Changing an antibody against a phosphopantetheine attachment site

The target is the phosphopantetheine attachment site from Actinomycetes: MTGMDVRTGDPGLREQVESLVVLATGRAVSVDDLRGCGGSLDVAGVNSIAYINLIEALDRQFHVVVDPERDAEALSQVDGIVGLIRSAGVVDGQDRT

The starting antibody Fv, numbered sequentially along each chain, is: VH: QVQLQESGPGLVKPSETLSLTCTVSGFSGIIPRMHWVRQAPGKGLEWLGVIYSDGSTSYNTPFTSRLTISVDTSKNQFSLKLSSVTAADTAVYYCARANFSAFDHWGQGTLVTVSS VL: EIVLTQSPDFQSVTPKEKVTITCRASQSVRDNLHWYQQKPDQSPKLLIKHATTLESGIPSRFSGSGSGTDFTLTINSLEAEDAATYYCQQRFRSLTTFGQGTKLEIK

Backbone model:
Amino acid sequence: MTGMDVRTGDPGLREQVESLVVLATGRAVSVDDLRGCGGSLDVAGVNSIAYINLIEALDRQFHVVVDPERDAEALSQVDGIVGLIRSAGVVDGQDRT
Amino acid sequence: QVQLQESGPGLVKPSETLSLTCTVSGFSGIIPRMHWVRQAPGKGLEWLGVIYSDGSTSYNTPFTSRLTISVDTSKNQFSLKLSSVTAADTAVYYCARANFSAFDHWGQGTLVTVSS
Amino acid sequence: EIVLTQSPDFQSVTPKEKVTITCRASQSVRDNLHWYQQKPDQSPKLLIKHATTLESGIPSRFSGSGSGTDFTLTINSLEAEDAATYYCQQRFRSLTTFGQGTKLEIK
């Protein structure tokens, strides 16, 4: 595993998304709760205020603008959110200076 | 209902700091993301940056070293400061609110002239 | 950075004509493409959001089409009051960009 950038690839991005979800809920939902619910934000109990916080965090950290009317299905799943970030051309939240 | 109004000095000397305020009225609760956009005379629209609900910012690349956007939530006021101005910074400055990706509310704009 | 290129830069138009303005993005913005009208000495006004959705209060002679990289604003029967500069804008990412503008003047 030396020298491979696996952490900045798939595992790093998914974990970053999980952390943003947890913070968006004010830590009312844990990473373990998310994983125990198969990555479903609704099943884990993420409410509408937390979704607003999450949308802003995705914009701020990944420069991805999420529209809940158009992206609702993807936004409800951790892997869906990872997919939105990747389709916008963002690599591990990195932005060129 | 939501109204945006820019204010500040119309004339700023070169090398000084341009300072503007956007006052928001007709809105209650947490004010979501607020943007600044400018337009040089006879030119197109140029996005400057955004401030998020938590007070963090994102700036357009050319402005990252000179631009500060801030908010005073007790006054529903957003501020723009642009340091080290030159004649190239002469423009009409707008604050604008986005409904996610589209700017559906604009202030009336305020002209700032950078001149000796 | 996503560059938006409008065509034409300028068009002299006659009332009641159908007018078409295009906007091309350097990479896909899906349907996060919006159109604005700006009259002299006025703020921009949102006409169309998400490529095709007419904003409330905008006359039905305005319409939008396209997705991905190629977008069109159409004015089906131009009115004299439609003389203005038109901008496309994307905000798929937080680094928002605008097209350079298309100025319509009455002949």

All structures and binding outcomes here are computational predictions, and none has been measured.

The first trial changes S to T at heavy-chain position 56, and the result is predicted to match the parent, meaning the best design so far. Both side chains only graze target R60, so the added methyl group seems to have little to do. Light-chain F92 gains packing against target S87 without clear benefit, and the parent stays.

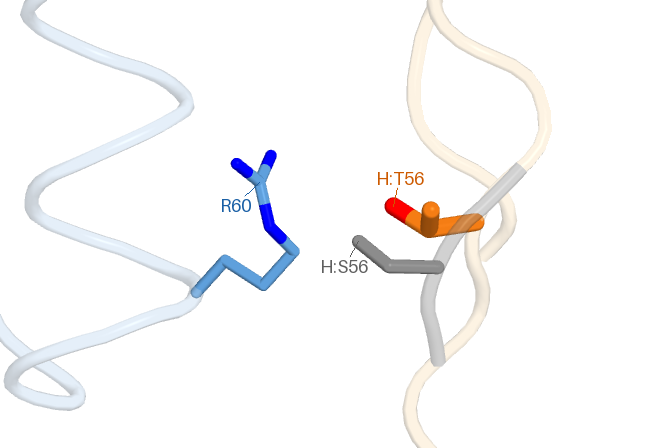
S to T at heavy-chain position 56 is shown near target R60, with the old side chain gray, the new one orange and the target blue. Here and below, any dashes link polar atoms that lie close in one sampled model; the text follows the consensus of the predictions, so the two can differ.

With Y to Q at heavy-chain position 52, the antibody is predicted to bind less tightly. The parent's tyrosine hydrogen bonds to target D59 and lies against target D59 and R60. The variant cannot be placed reliably on the target. Glutamine can also form hydrogen bonds, so the ring's reach and broad surface may be what is missing. Tyrosine stays.

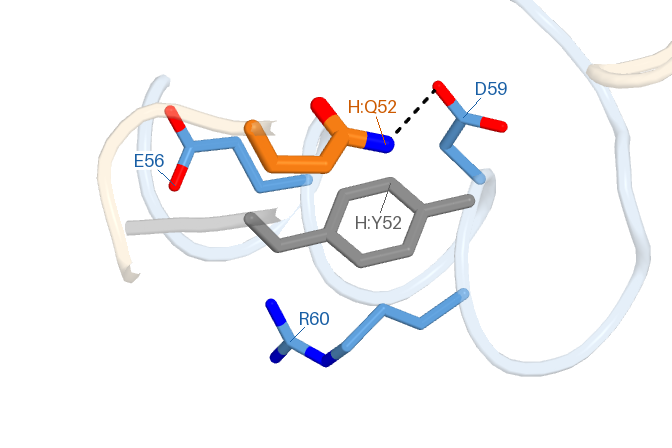
Y to Q at heavy-chain position 52 is shown with target E56, D59 and R60.

Change D to G at light-chain position 31, and the modelled antibody binds less readily. The aspartate forms a salt bridge with target R70, which glycine has no side chain to replace. That loss is a plausible cause, although the variant gives no dependable structure to check. The change is dropped.

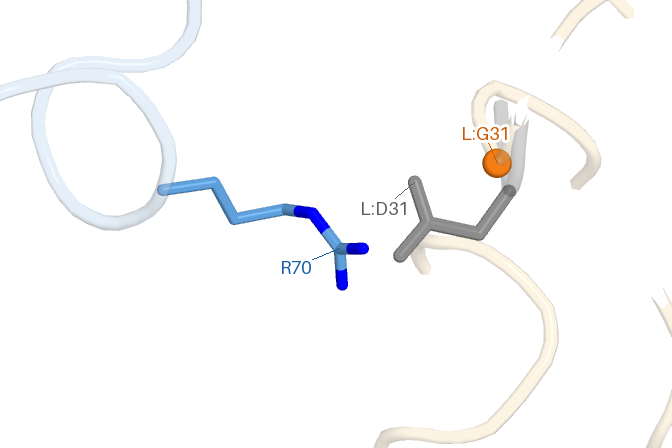
D to G at light-chain position 31 is shown with target R70.

If S to N at heavy-chain position 58 and S to G at light-chain position 94 go ahead together, the parent is expected to be outperformed. Heavy-chain S58 only brushes target R60, whereas the longer asparagine hydrogen bonds to that residue's backbone and to target H63. Light-chain G94 gives up the serine's packing and backbone hydrogen bond with target H63, and light-chain L95 now rests against that histidine.

Elsewhere, heavy-chain R33 loses its salt bridge to target E56, and light-chain H50 its hydrogen bond to target D67. The new contacts may outweigh these losses, but neither change can be credited alone. Both enter the new parent.

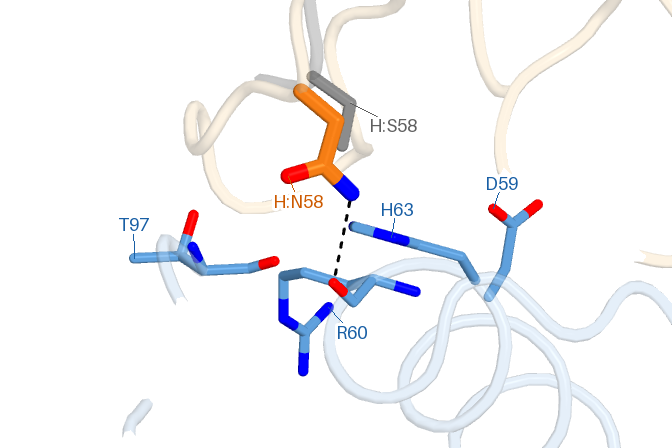
S to N at heavy-chain position 58 is shown with target D59, R60, H63 and T97.

With F to L at light-chain position 92, predicted binding is weaker. Phenylalanine covers target V64 and A88. Leucine keeps the A88 contact and gains a backbone hydrogen bond with target V65, but leaves V64. Heavy-chain R33 recovers its salt bridge, while heavy-chain N58 releases the target R60 backbone and light-chain L95 leaves target H63. The smaller side chain probably covers this nonpolar patch less well, and phenylalanine stays.

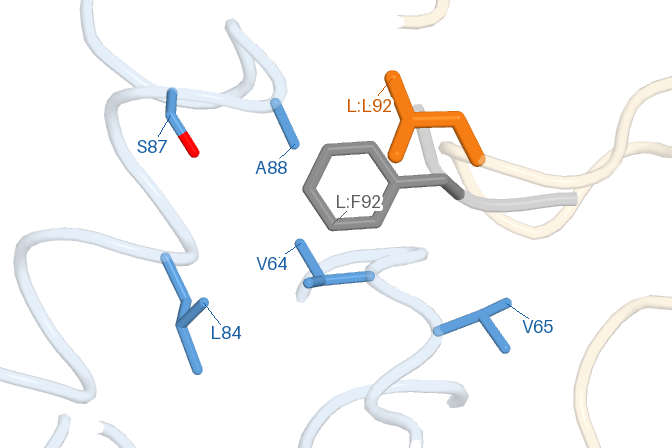
F to L at light-chain position 92 is shown with target V64, V65, L84, S87 and A88.

Change S to Y at heavy-chain position 56, and the antibody is predicted to bind far less readily. The serine hardly meets target R60, so lost contacts do not explain the drop, and no reliable complex emerges. Since threonine is tolerated here, the large ring may simply lack room. The parent is kept.

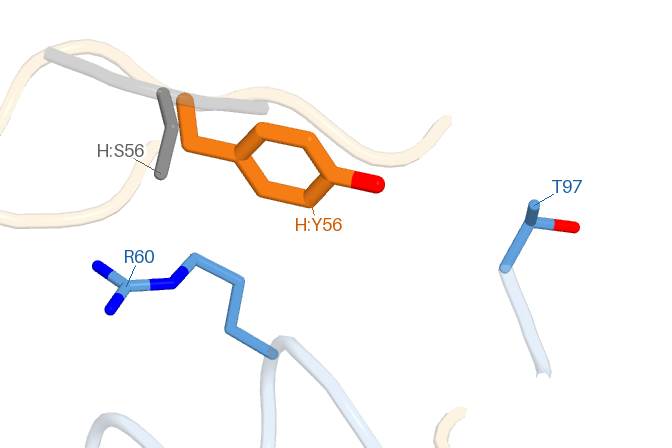
S to Y at heavy-chain position 56 is shown with target R60 and T97.

If N to Q at heavy-chain position 58 is paired with F to W at light-chain position 92, the parent is expected to be roughly matched. Glutamine keeps the hydrogen bond to target H63 but loses the one to the target R60 backbone. Tryptophan still covers target V64 and A88 and adds a backbone hydrogen bond with target V65. Light-chain H50 regains its bond to target D67, while light-chain L95 leaves target H63. Taken with the leucine result, this suggests that an aromatic ring suits light-chain position 92, though the paired changes could offset each other. Neither is kept.

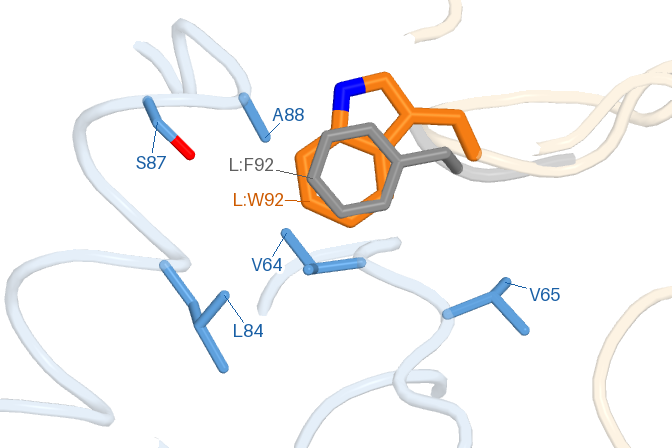
F to W at light-chain position 92 is shown with target V64, V65, L84, S87 and A88.

With F to M at heavy-chain position 100, the modelled antibody binds far less tightly. The phenylalanine sits against target I52, I55, D67 and P68, a largely hydrophobic surface. Methionine is hydrophobic too, yet the variant has no trustworthy placement. The surface probably favors a flat, rigid ring over a slender, flexible chain. Phenylalanine stays.

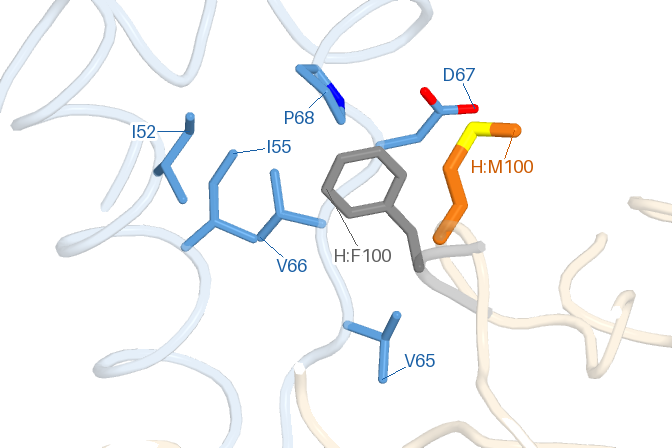
F to M at heavy-chain position 100 is shown with target I52, I55, V65, V66, D67 and P68.

Change N to Y at light-chain position 32, and the antibody is predicted to bind more readily. Asparagine makes no consistent contact with the target. Tyrosine lies against target V66, D67 and R70 and hydrogen bonds to the target D67 backbone and to target D71, apparently filling unused space with a ring that also carries a polar tip.

Nearby, light-chain H50 bonds to target D67 and light-chain F92 makes a backbone bond with target V65. Heavy-chain N58 loses its bond to the target R60 backbone, and light-chain L95 its contact with target H63. This variant becomes the parent.

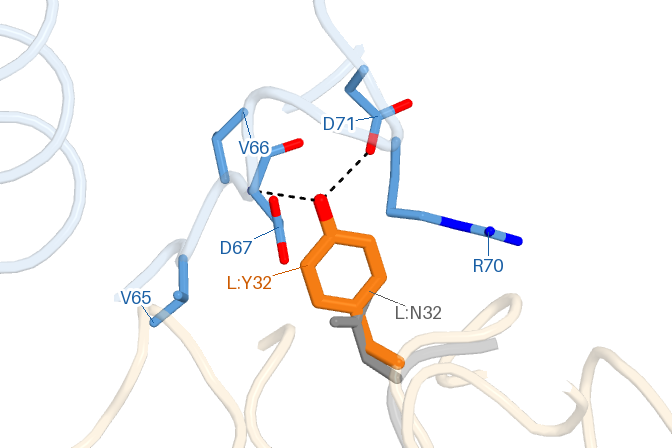
N to Y at light-chain position 32 is shown with target V65, V66, D67, R70 and D71.

If S to L at heavy-chain position 101 goes ahead, the parent is expected to be by far the better binder. The small serine already touches target V65. Leucine might seem a natural partner for valine, but it probably crowds the site, though there is no dependable structure to confirm this. Serine stays.

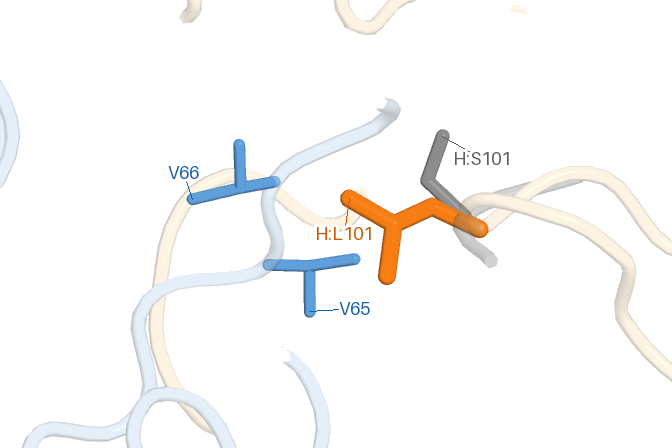
S to L at heavy-chain position 101 is shown with target V65 and V66, the variant laid onto the parent's pose.

With Y to T at heavy-chain position 52 and R to L at light-chain position 30, predicted binding is far weaker. In the parent, the tyrosine contacts target E56, D59 and R60 and hydrogen bonds to D59, while the arginine forms a salt bridge with target D71. The variant, which cannot be placed with confidence, lacks both the ring and the charge. The earlier glutamine trial suggests that the ring matters, but the arginine's share is unknown. Both changes are dropped.

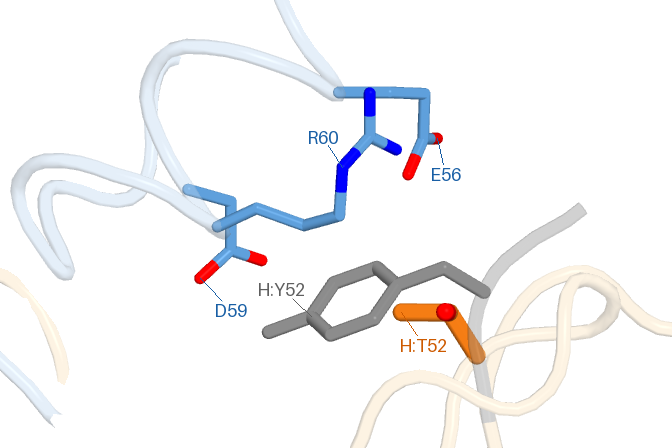
Y to T at heavy-chain position 52 is shown with target E56, D59 and R60.

Change D to K at heavy-chain position 54 and R to E at light-chain position 93, and the modelled antibody binds far less readily. The aspartate forms a salt bridge with target R60, and the arginine rests on target A88 and hydrogen bonds to its backbone. Both charges are reversed, and lysine could repel target R60. With no reliable complex and neither change tested alone, the blame cannot be divided. The parent stands.

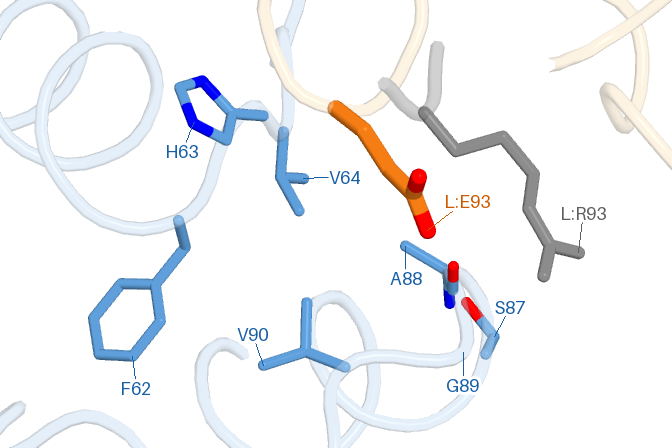
R to E at light-chain position 93 is shown with target F62, H63, V64, S87, A88, G89 and V90, the variant laid onto the parent's pose.

If Y to R at light-chain position 32 goes ahead, the parent is predicted to remain the better binder. Arginine forms a salt bridge with target D71 but gives up the tyrosine's packing and its bond to the target D67 backbone. Light-chain R30 also loses its own bridge to target D71 and bonds to target S87 instead. One arginine thus seems merely to take over from another, at the cost of the ring's contacts. Tyrosine stays.

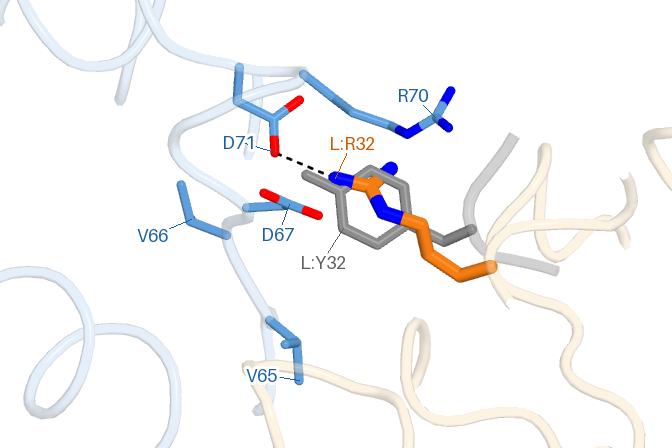
Y to R at light-chain position 32 is shown with target V65, V66, D67, R70 and D71.

With D to Y at heavy-chain position 54, the antibody is expected to bind far less tightly. Aspartate's packing and salt bridge with target R60 give way to glancing contact with target N53 and E56, and light-chain Y32 comes away from target V66. Made alone, this change is clearer evidence than the lysine trial that a compact acid suits this spot. It is discarded.

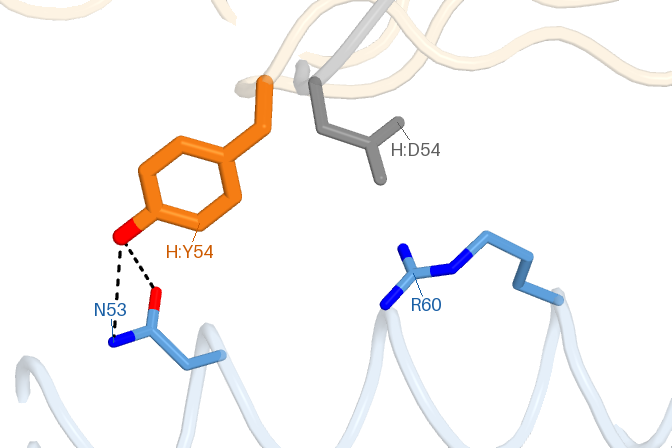
D to Y at heavy-chain position 54 is shown with target N53 and R60.

Change R to Y at both heavy-chain position 33 and light-chain position 30, and predicted binding falls steeply. In the parent, heavy-chain R33 only skims target E56 and D59, while light-chain R30 forms a salt bridge with target D71. The variant yields no credible complex. Removing positive charge near these acids may hurt, as may adding bulky rings, but the effects cannot be separated. Both arginines stay.

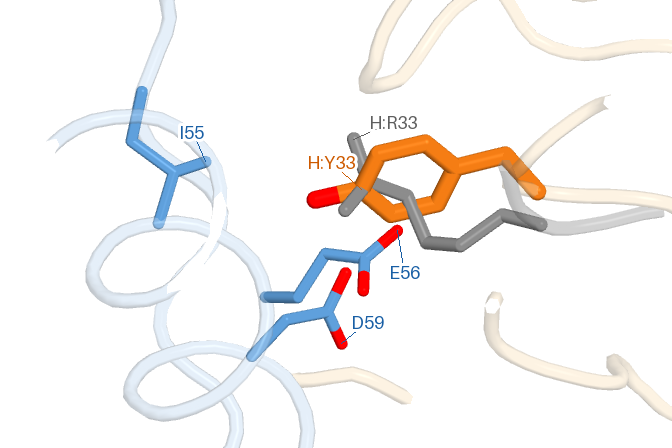
R to Y at heavy-chain position 33 is shown with target I55, E56 and D59.

If H to K at light-chain position 50 goes ahead, the parent is expected to bind better than the variant. Histidine hydrogen bonds to target D67 and lies against target D67 and R70, whereas lysine forms salt bridges with target D67 and E69. The heavy chain's contacts shift too: R33 gains target E56 and F100 trades target I52 for V66, while D54 loses packing with target R60 and N58 its bond to target H63. The new charge pairs apparently fail to repay the lost fit, so histidine stays.

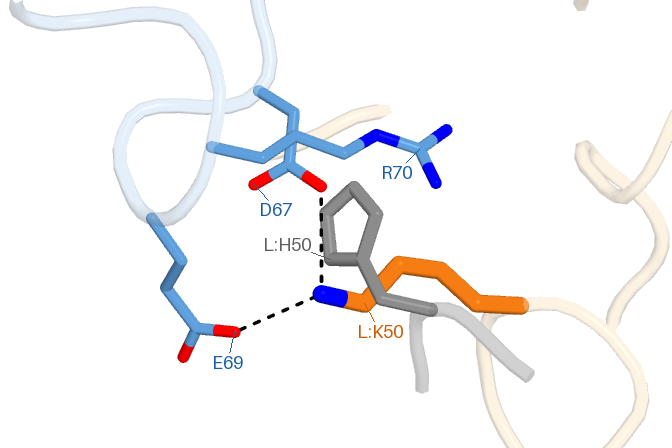
H to K at light-chain position 50 is shown with target D67, E69 and R70.

With G to S at light-chain position 94, the antibody is predicted to bind more tightly. Glycine offers only a backbone hydrogen bond with target H63. Serine keeps it, packs against that histidine, and hydrogen bonds to the target D59 side chain and the backbones of target D59 and H63. Light-chain F92 gains contact with target V64, while heavy-chain N58 loses its bond to target H63. The hydroxyl probably explains the gain, and the change is kept. It restores the starting residue, a reminder that one member of a successful pair need not be helpful itself.

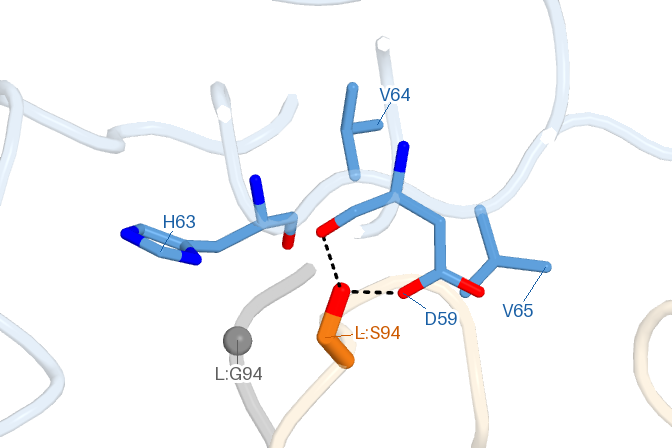
G to S at light-chain position 94 is shown with target D59, H63, V64 and V65, the old binder laid onto the new pose.

The best design overall carries S to N at heavy-chain position 58 and N to Y at light-chain position 32. Its modelled interface is confident, and it is predicted to bind far better than the start. Its sequence is: VH: QVQLQESGPGLVKPSETLSLTCTVSGFSGIIPRMHWVRQAPGKGLEWLGVIYSDGSTNYNTPFTSRLTISVDTSKNQFSLKLSSVTAADTAVYYCARANFSAFDHWGQGTLVTVSS VL: EIVLTQSPDFQSVTPKEKVTITCRASQSVRDYLHWYQQKPDQSPKLLIKHATTLESGIPSRFSGSGSGTDFTLTINSLEAEDAATYYCQQRFRSLTTFGQGTKLEIK

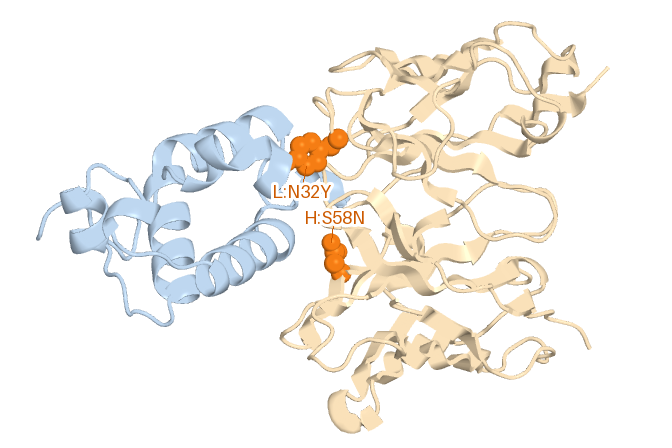
The whole final complex is shown with the target pale blue, the binder pale orange and the side chains that differ from the start as orange spheres.

Against this target, the predictions favor aromatic rings at the main packing sites. Heavy-chain F100 covers the patch around target I52, I55 and P68, and light-chain F92, or perhaps tryptophan, covers target V64 and A88. Tyrosine suits places that combine packing with hydrogen bonding: heavy-chain position 52 beside target D59, and light-chain position 32 beside target D67 and D71.

Around these, the predictions favor complementary charges, most clearly heavy-chain D54 opposite target R60 and light-chain D31 opposite target R70. The final model also pairs heavy-chain R33 with target E56, and light-chain R30, R91 and R93 with target D71, D59 and D95 respectively, though none of these arginines is tested alone. Light-chain H50 and S94 supply favored hydrogen bonds, while the contribution of heavy-chain N58 remains uncertain.

The predictions argue against bulky side chains at heavy-chain positions 56 and 101, against removing the acids that face target arginines, and against trading a well-packed ring for a flexible side chain, even one that brings a new salt bridge.